How do you get an antibody to hold a patch of greasy side chains when charges of both signs crowd around it? Covering the patch pushes water away from nearby lysines and carboxylates, and a charge that loses its water generally needs another partner. That is the problem posed by a largely helical site on our target, an AlpA family phage regulatory protein from Bacillaceae.

Here is the target sequence: MEKVYLSQTDIGKMTEKVGWGDQRKIAVLRARNQFPKHDVRIGSTKGWKKETIDKWFKEVVEKDLQKREKNDL

And here is the antibody Fv we start from: VH: EVQLVESGGGLVQPGGSLRLSCAASGYTFTRHYINWVRQAPGKGLEWVGWINPRNGETTYAADFKRRFTFSLDTSKSTAYLQMNSLRAEDTAVYYCAKNNRPRRKAGNRFDVWGQGTLVTVSS VL: DIQMTQSPSSLSASVGDRVTITCSASQDISNALNWYQQKPGKAPKVLIYFALISESGVPSRFSGSGSGTDFTLTISSLQPEDFATYYCQQADSTPYTFGQGTKVEIK

In silico complex, binder last:
């Protein structure tokens, strides 16, 4: 069974599509220790499990978007 | 509880017209696009189009834009689908469904659907 | 228009089997892909959005993967209530086209 991991760029494409930010915003959060720790490393590339990103996306991205969208009365 | 309820389906002759209703409740009607999706018997899902209840902006899939018209009554939290020049191939269950996010075109999912209303076009 | 090609169109499986359904887009849609489940006589319901995120209340045996043009829905251990038709849908741009559907039946 192949395990699927997401790169920072993969996650950034997802968050950019919803208007939250791109991979550069994720890089800033990582530098501030405000992003989930990677689950795997392949060479210089870091990877995150689907489950890790699913949780982060719901708890951080979707809540932030909901907050912004409440102000869009 | 968020709900969408379709009504107005029935039997109609080819060339006829029919207006479907989608009554919404449990959320702020004007914040979320209303989609219309149809499903012919034994077939898959087909997106018909959508309307933005805040401003009336519409988009139709190409096959429908000449014969189908979306409208609203915001005082009743209701969207309408006016179908004209109906053909046998328009026979389907018609659903309305709302976008999960306010006023967003991409990255949405249809998080609440109605139960559907059957339109049968036959002589 | 973005065409969505789903495979297989039907499959037979036993309770406990691992089931894999694929969906291909005719152009890059990034992660803008949803998976819906539909049971006979019912409206569809969303299982997975953004190719990989589970809707609230969806059992953990459902998972999605893929990006760009190729996407997969996996049911890790099929349950009796999972016998249904599954649809992918692109959410990148209008018209929001669906795949043809995959009917999952009891073996």
């Amino acid at each position: 069974m192949e395990k699927v991991y997401l790169s920072q760029t993969d996650i950034g494409k997802m968050t950019e599509k919803v208007g939250w930010g791109d991979q550069r915003k994720i890089a800033v959060l990582r530098a501030r220790n405000q992003f989930p720790k990677h689950d795997v490393r392949i060479g210089s590339t870091k990877g995150w499990k689907k489950e890790t990103i699913d949780k982060w996306f719901k708890e951080v991205v979707e809540k932030d978007l909901q907050k912004r969208e409440k102000n869009d009365l | 509880e968020v709900q969408l309820v379709e009504s107005g389906g029935g039997l109609v002759q080819p060339g006829g017209s029919l207006r479907l209703s989608c009554a919404a409740s449990g959320y702020t009607f004007t914040r979320h696009y209303i989609n219309w999706v149809r499903q012919a018997p034994g077939k898959g899902l087909e997106w018909v189009g959508w309307i933005n209840p805040r401003n009336g902006e519409t988009t139709y899939a190409a096959d429908f834009k000449r014969r189908f018209t979306f409208s609203l009554d915001t005082s009743k939290s209701t969207a309408y689908l006016q179908m004209n020049s109906l053909r046998a191939e328009d026979t389907a269950v018609y659903y309305c469904a709302k976008n999960n996010r306010p006023r967003r075109k991409a990255g949405n999912r249809f998080d609440v659907w109605g139960q559907g209303t059957l339109v049968t076009v036959s002589s | 228009d973005i065409q969505m090609t789903q495979s297989p169109s039907s499959l037979s499986a036993s309770v406990g089997d691992r089931v894999t359904i694929t969906c291909s887009a005719s152009q890059d849609i990034s992660n803008a892909l949803n998976w819906y489940q539909q049971k006979p006589g019912k409206a569809p319901k969303v299982l997975i959005y953004f190719a990989l995120i589970s809707e609230s209340g969806v059992p953990s045996r459902f998972s999605g993967s893929g990006s760009g043009t190729d996407f997969t829905l996996t049911i890790s251990s099929l349950q009796p209530e999972d016998f249904a038709t599954y649809y992918c849908q692109q959410a990148d741009s209008t018209p929001y086209t669906f795949g043809q559907g995959t009917k999952v039946e009891i073996k």

Every structure and every change in binding described here is predicted, and none is measured. Numbering runs sequentially along each chain and follows no antibody scheme. I mark antibody residues VH or VL, so any other numbered residue belongs to the target.

In the starting model, VL Phe50 lies against the target's Met14, Lys17, Val18 and Phe57, with VL Leu52 and VL Ile53 packing nearby. VL Asp92 forms a salt bridge with Lys17, and VL Tyr49 hydrogen bonds to Glu62. VH Arg31, VH Arg101 and VH Pro102 gather around Glu69. This design is our first reference, and any variant that improves on the reference takes its place.

We begin in CDR-H3 with VH p.Arg104Ile, and the predicted effect is about neutral. The arginine only grazes Glu69, whereas the isoleucine rests against Val18. Meanwhile VH Arg101 loses its packing against Val18, and VL Leu52 leaves Lys50. The exchanges may simply cancel, and we keep the arginine.

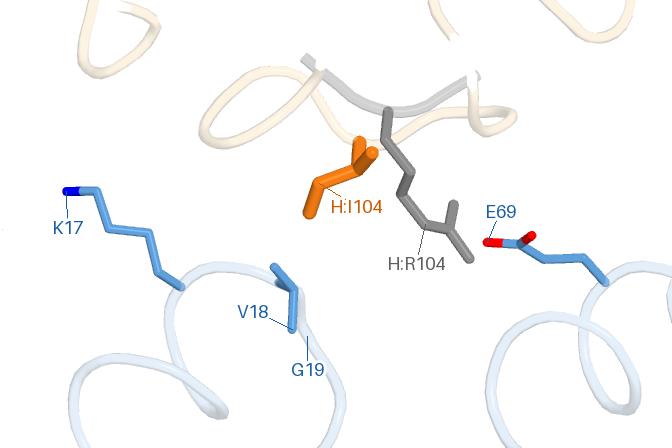
VH p.Arg104Ile is shown with the old side chain in gray, the new one in orange, and the target's Lys17, Val18, Gly19 and Glu69 in blue. Only one of the repeated predictions is pictured each time, with dashes for its possible hydrogen bonds; the text counts only contacts that most of the models share.

Further along that loop, VH p.Arg109Met is predicted to stabilize the complex. The arginine hardly reaches Glu62, and the methionine has no lasting contact with the target, but the antibody shifts position. Salt bridges form from VH Arg31 to Asp72 and from VH Arg101 to Glu62, and VH Arg104 hydrogen bonds to the Glu16 backbone. In exchange, VH Arg101 gives up its bond to the Val18 backbone, and some CDR-L2 packing goes. The benefit therefore looks indirect. This variant becomes the reference.

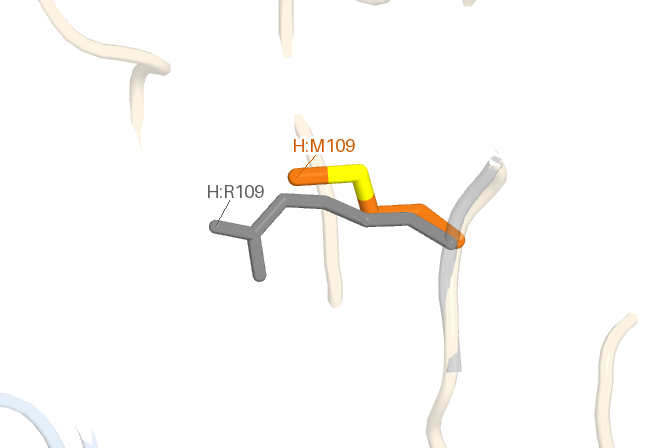
VH p.Arg109Met is shown with the old binder superimposed on the new pose, and no target residue near enough to draw.

VH p.Pro102Arg, also in CDR-H3, brings a large predicted loss. The proline sits against Glu69 and Asp72, acids that might seem to invite an arginine, yet the variant cannot be placed reliably on the target. Perhaps the proline ring holds the loop in a useful shape, though we have no new contacts to check that against. The proline stays.

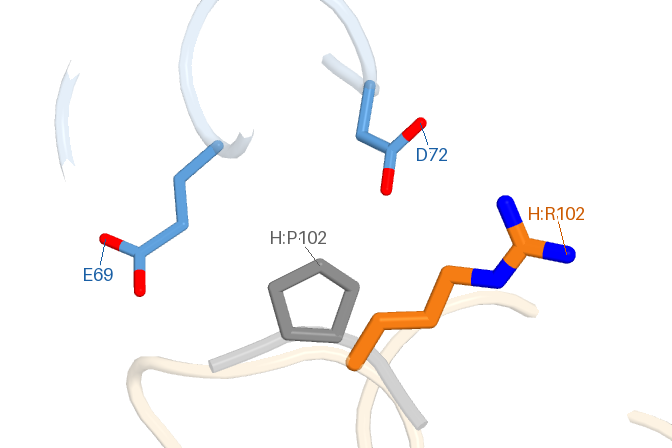
VH p.Pro102Arg appears beside Glu69 and Asp72, with the variant superimposed on the earlier pose.

Over in CDR-L2, VL p.Leu52Met gives a large predicted gain. In the current reference, the leucine touches Asp54 and Lys58. Methionine keeps those, reaches Phe57, and adds a hydrogen bond from its own backbone to Lys58. An unbranched, flexible chain plausibly fits this helical surface better, enough to outweigh the contacts lost between VH Arg101 and Val18 and between VH Arg104 and Glu16. We carry this mutation forward.

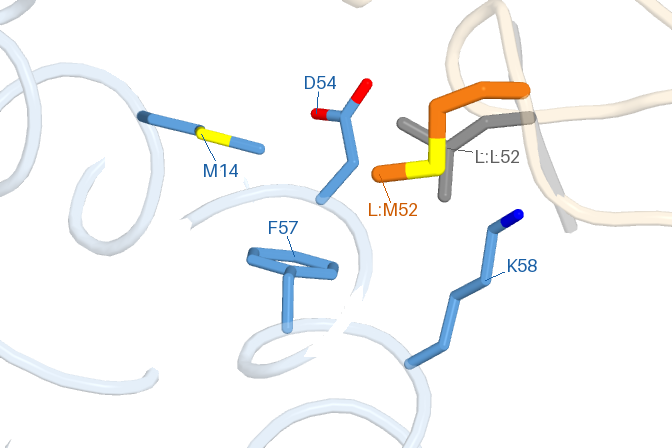
VL p.Leu52Met is seen with Met14, Asp54, Phe57 and Lys58.

For VH p.Arg101Tyr, back in CDR-H3, the predicted effect is strongly negative. The arginine forms salt bridges with Glu62 and Glu69 while lying along Leu65 and Glu69. Tyrosine engages only Glu62, through packing and a hydrogen bond. The antibody moves, and although VH Arg104 picks up Glu69, it lets go of the Lys17 backbone, and VH Arg31 loses its salt bridge to Asp72. A neutral ring seems a poor substitute for a cation between acids, and the reference stands.

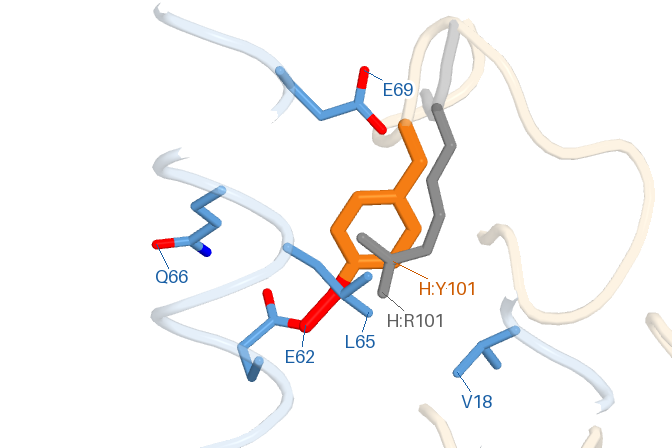
VH p.Arg101Tyr is drawn among Val18, Glu62, Leu65, Gln66 and Glu69.

Near the start of the same loop, VH p.Asn99Pro has a positive predicted effect. Neither residue makes a persistent contact with the target, so the contacts do not explain it. Proline restricts the backbone and might help preorganize the loop, but that is conjecture. The mutation joins the two methionines in the reference.

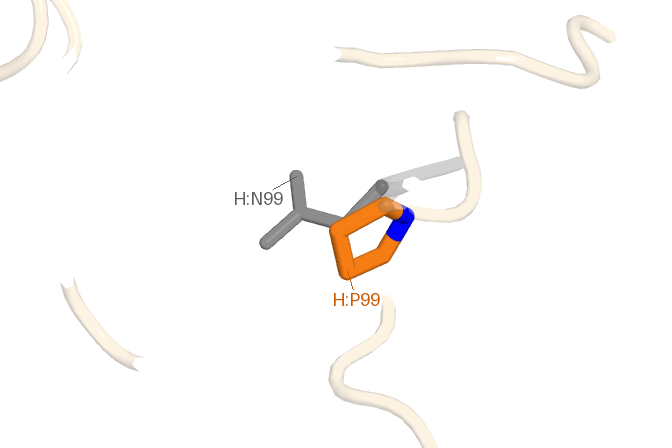
VH p.Asn99Pro is shown with no target residue close enough to include.

VL p.Met52Ser is predicted to destabilize the complex greatly. Serine hydrogen bonds to Asp54, but gives up the methionine's packing against Asp54, Phe57 and Lys58, along with the backbone bond to Lys58. Among other rearrangements, VL Phe50 loses Met14 and VL Tyr49 loses Gln66. A small polar group apparently cannot make up for the surface left uncovered, so we retain methionine.

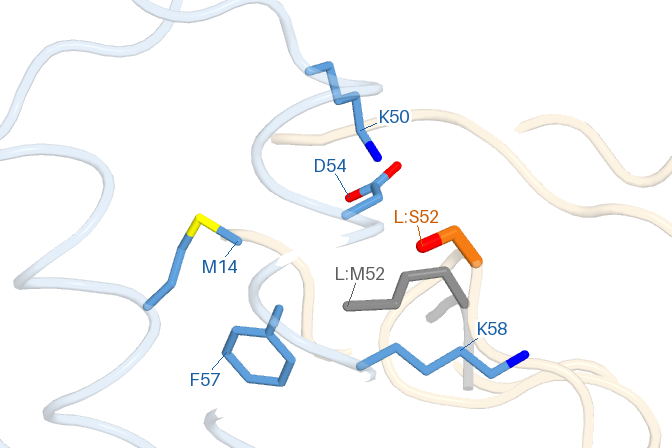
VL p.Met52Ser appears with Met14, Lys50, Asp54, Phe57 and Lys58.

With VH p.Gly107Ile in CDR-H3, we get a large predicted loss. Glycine just brushes Lys17 and Val18. Isoleucine packs against Val18 and Phe57, and VH Ala106 now meets Lys17, while VH Arg104 loses its bond to the Lys17 backbone. These contacts alone hardly account for such a loss. The loop may need glycine's small size or backbone freedom, and glycine remains.

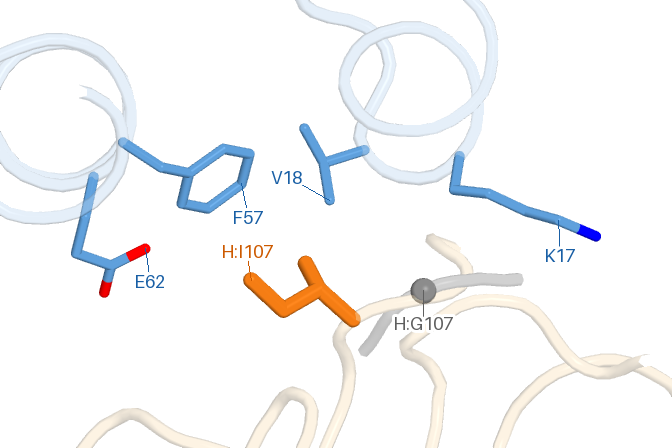
VH p.Gly107Ile is pictured near Lys17, Val18, Phe57 and Glu62.

Now take VL p.Asp92Asn in CDR-L3, where the predicted effect is strongly negative. Aspartate pairs with Lys17, and with asparagine there is no trustworthy model of the complex. Since the amide keeps roughly the shape and removes the charge, I infer that the charge is what matters. We keep the aspartate.

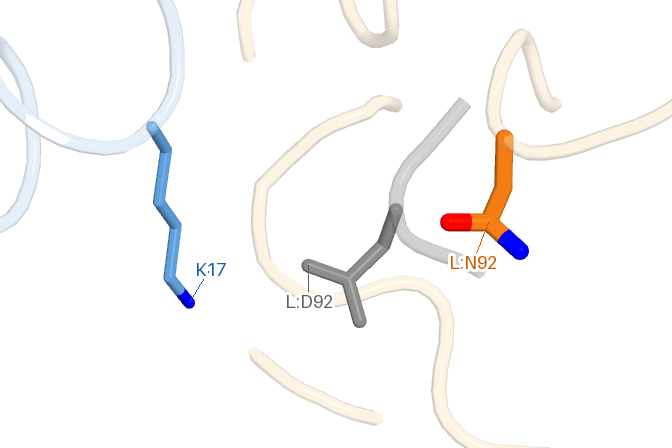
VL p.Asp92Asn is shown next to Lys17.

VH p.Arg101Tyr comes up again, now on the reference containing VH Pro99, and it is predicted to destabilize the complex severely. This time tyrosine hydrogen bonds to Glu62 and Gln66 and leans on Gln66 and Glu69. The arginine's salt bridges to Glu62 and Glu69 are still forfeited, and neutral contacts seem unable to repay that. The reference is unchanged.

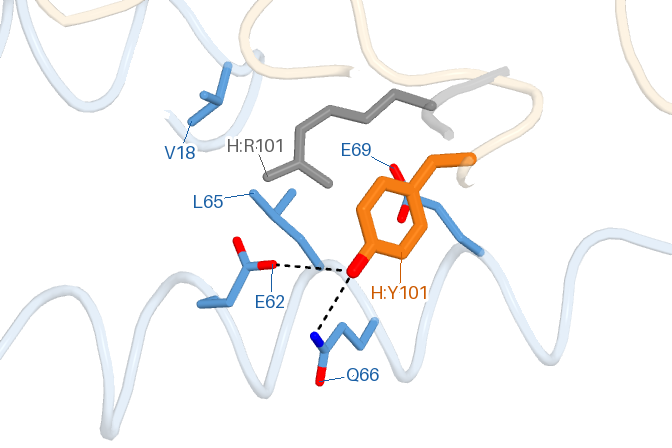
VH p.Arg101Tyr is seen in this background with Val18, Glu62, Leu65, Gln66 and Glu69.

What about VH p.Arg101Gln? The result is a large predicted loss. Glutamine touches and hydrogen bonds to Glu69, but lacks the arginine's contacts with Glu62 and Leu65. As with tyrosine, VH Arg104 releases the Lys17 backbone. Being polar and flexible appears insufficient without charge and reach, so arginine stays.

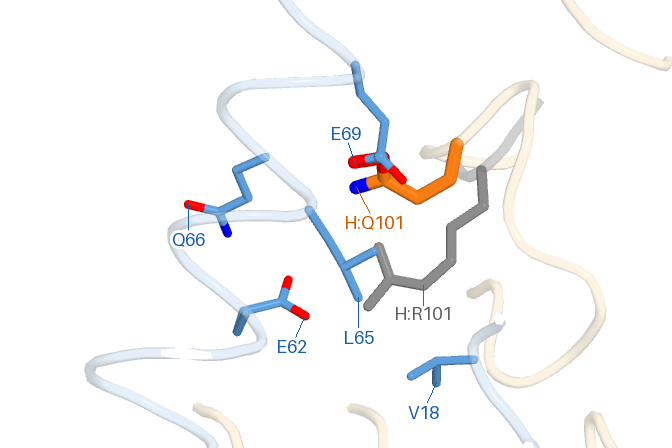
VH p.Arg101Gln is drawn with Val18, Glu62, Leu65, Gln66 and Glu69.

In CDR-L2, VL p.Phe50Leu has a negative predicted effect. Leucine holds on to Val18 and Phe57 but misses Met14 and Lys17, which the ring also covers. VL Met52 loses its backbone bond to Lys58, and VL Ile53 comes away from Phe57. New contacts elsewhere, including VL Asn31 with Met14, apparently do not replace the broad aromatic face. We keep phenylalanine.

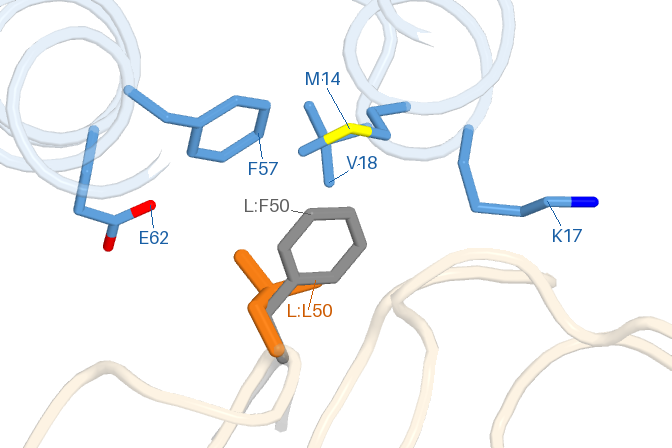
VL p.Phe50Leu appears among Met14, Lys17, Val18, Phe57 and Glu62.

VH p.Arg104Tyr is predicted to destabilize the complex. In this reference, the arginine hydrogen bonds to the backbone of Glu16 and Lys17, near the end of a helix, whereas tyrosine merely rests on Gly19. Recall that isoleucine here made little difference before the arginine had those bonds. A residue's value seems to depend on the pose around it, and this arginine is retained.

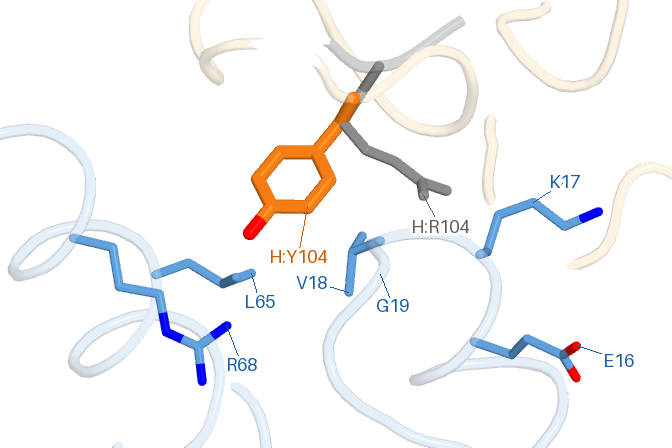
VH p.Arg104Tyr is shown with Glu16, Lys17, Val18, Gly19, Leu65 and Arg68.

For VL p.Phe50Arg, the predicted loss is large. The ring's seat on Met14, Lys17, Val18 and Phe57 gives way to no dependable arrangement at all. Presumably a cation is costly on a mostly nonpolar patch beside a lysine. The variant is set aside.

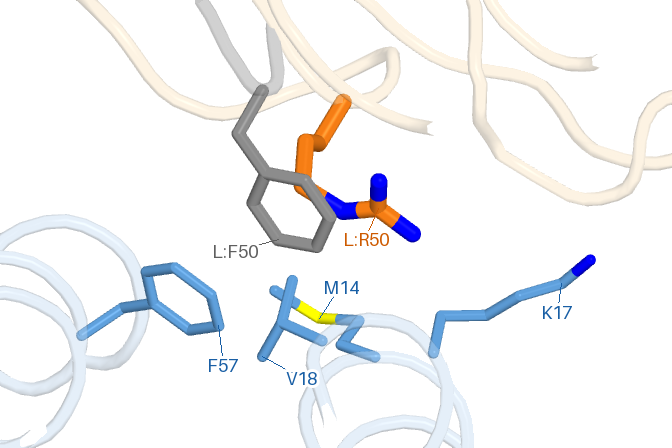
VL p.Phe50Arg is pictured with Met14, Lys17, Val18 and Phe57.

Two positions along, the predicted effect of VL p.Met52Phe is negative. Phenylalanine preserves the packing against Asp54, Phe57 and Lys58 and adds Met14, but the backbone hydrogen bond to Lys58 disappears. Of the residues tried here, only methionine makes that bond, perhaps because it can fill the space while letting the backbone settle. It remains in the reference.

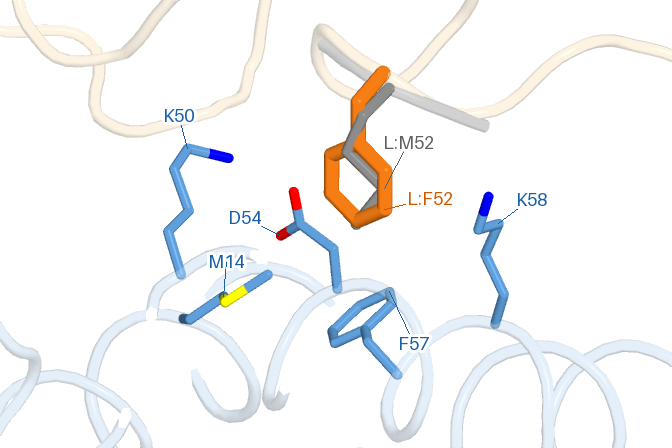
VL p.Met52Phe is seen beside Met14, Lys50, Asp54, Phe57 and Lys58.

In CDR-H1, VH p.Arg31Pro is predicted to destabilize the complex greatly. The arginine lies against Asp72 and forms a salt bridge with it, while the proline variant yields no convincing placement. Losing the charge and constraining the backbone could each contribute, and we cannot separate them. We stay with arginine.

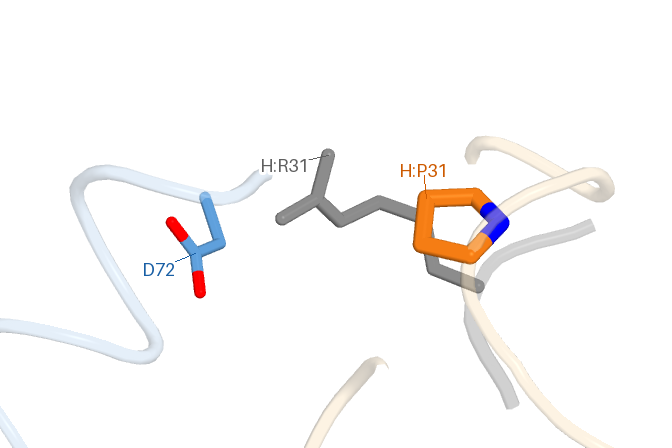
VH p.Arg31Pro is drawn alongside Asp72.

VH p.Arg101Ile produces a large predicted loss. Isoleucine keeps the arginine's contact with Leu65 but offers nothing to Glu62 or Glu69. The antibody repositions, with VH Arg31 and VH Pro102 finding Gln66 as VL Tyr49 loses it. Like tyrosine and glutamine, this points to a need for positive charge, and the mutation is dropped.

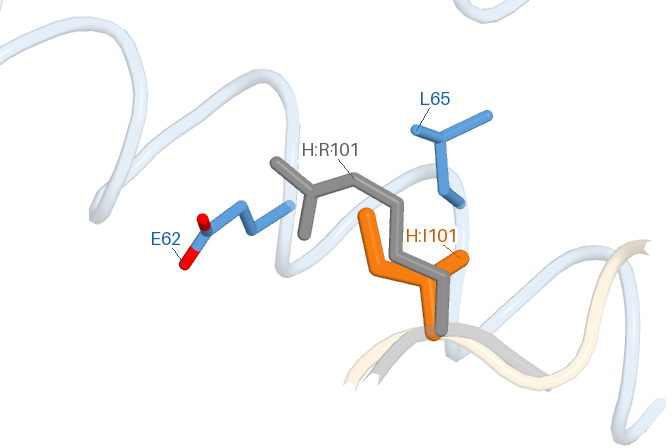
VH p.Arg101Ile appears with Glu62 and Leu65, the old binder superimposed on the new pose.

With VL p.Phe50Ile, the predicted effect is strongly negative. Like leucine, isoleucine keeps Val18 and Phe57, misses Met14 and Lys17, and disturbs the same neighboring CDR-L2 contacts. The contacts do not tell us why it fares worse than leucine, although branching next to the backbone may play a part. Phenylalanine stays.

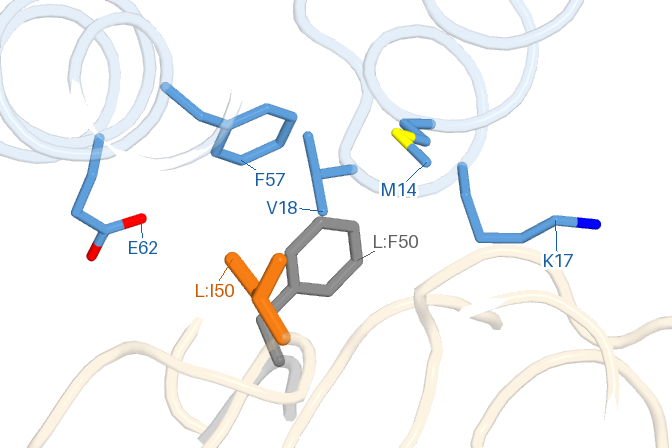
VL p.Phe50Ile is shown among Met14, Lys17, Val18, Phe57 and Glu62.

The best design overall therefore carries VH p.Asn99Pro/p.Arg109Met and VL p.Leu52Met. It shows a large predicted gain over the start, and its interface is modelled with confidence.

Here is its sequence: VH: EVQLVESGGGLVQPGGSLRLSCAASGYTFTRHYINWVRQAPGKGLEWVGWINPRNGETTYAADFKRRFTFSLDTSKSTAYLQMNSLRAEDTAVYYCAKPNRPRRKAGNMFDVWGQGTLVTVSS VL: DIQMTQSPSSLSASVGDRVTITCSASQDISNALNWYQQKPGKAPKVLIYFAMISESGVPSRFSGSGSGTDFTLTISSLQPEDFATYYCQQADSTPYTFGQGTKVEIK

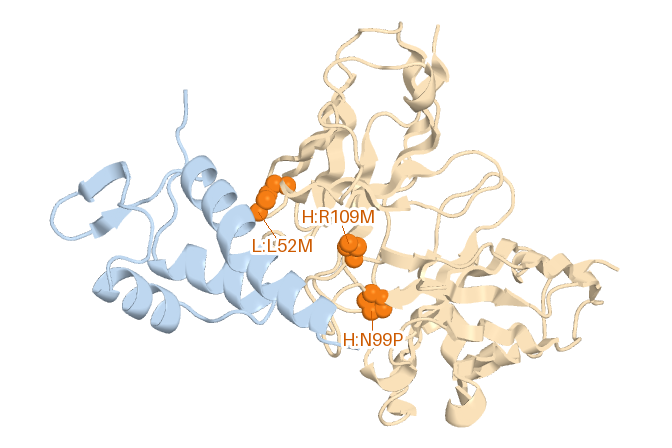
The whole final complex is shown with the target in pale blue, the binder in pale orange, and the side chains that differ from the start as orange spheres.

So what does this target want from a binder? Over the nonpolar patch, the predictions favor an aromatic ring at VL 50, spanning Met14, Lys17, Val18 and Phe57, and a flexible methionine at VL 52, lying along Asp54, Phe57 and Lys58. VL Ala32, VL Tyr49 and VL Ile53 also make contact, although no variant tests them.

Around that patch, they favor complementary charges: VH Arg101 between Glu62 and Glu69, VH Arg31 at Asp72, and VL Asp92 at Lys17, with VH Arg104 donating hydrogen bonds to the target's backbone. In the rest of CDR-H3, they favor proline at VH 99 and VH 102, glycine at VH 107 and methionine at VH 109, possibly because these set the loop's shape and placement.

The predictions argue against neutralizing those salt bridges, putting an aliphatic or charged side chain at VL 50, or exchanging the methionine at VL 52 for something small, branched or aromatic. They also caution against adding bulk just to touch more surface, since isoleucine at VH 107 and phenylalanine at VL 52 both add packing and both are predicted to weaken binding.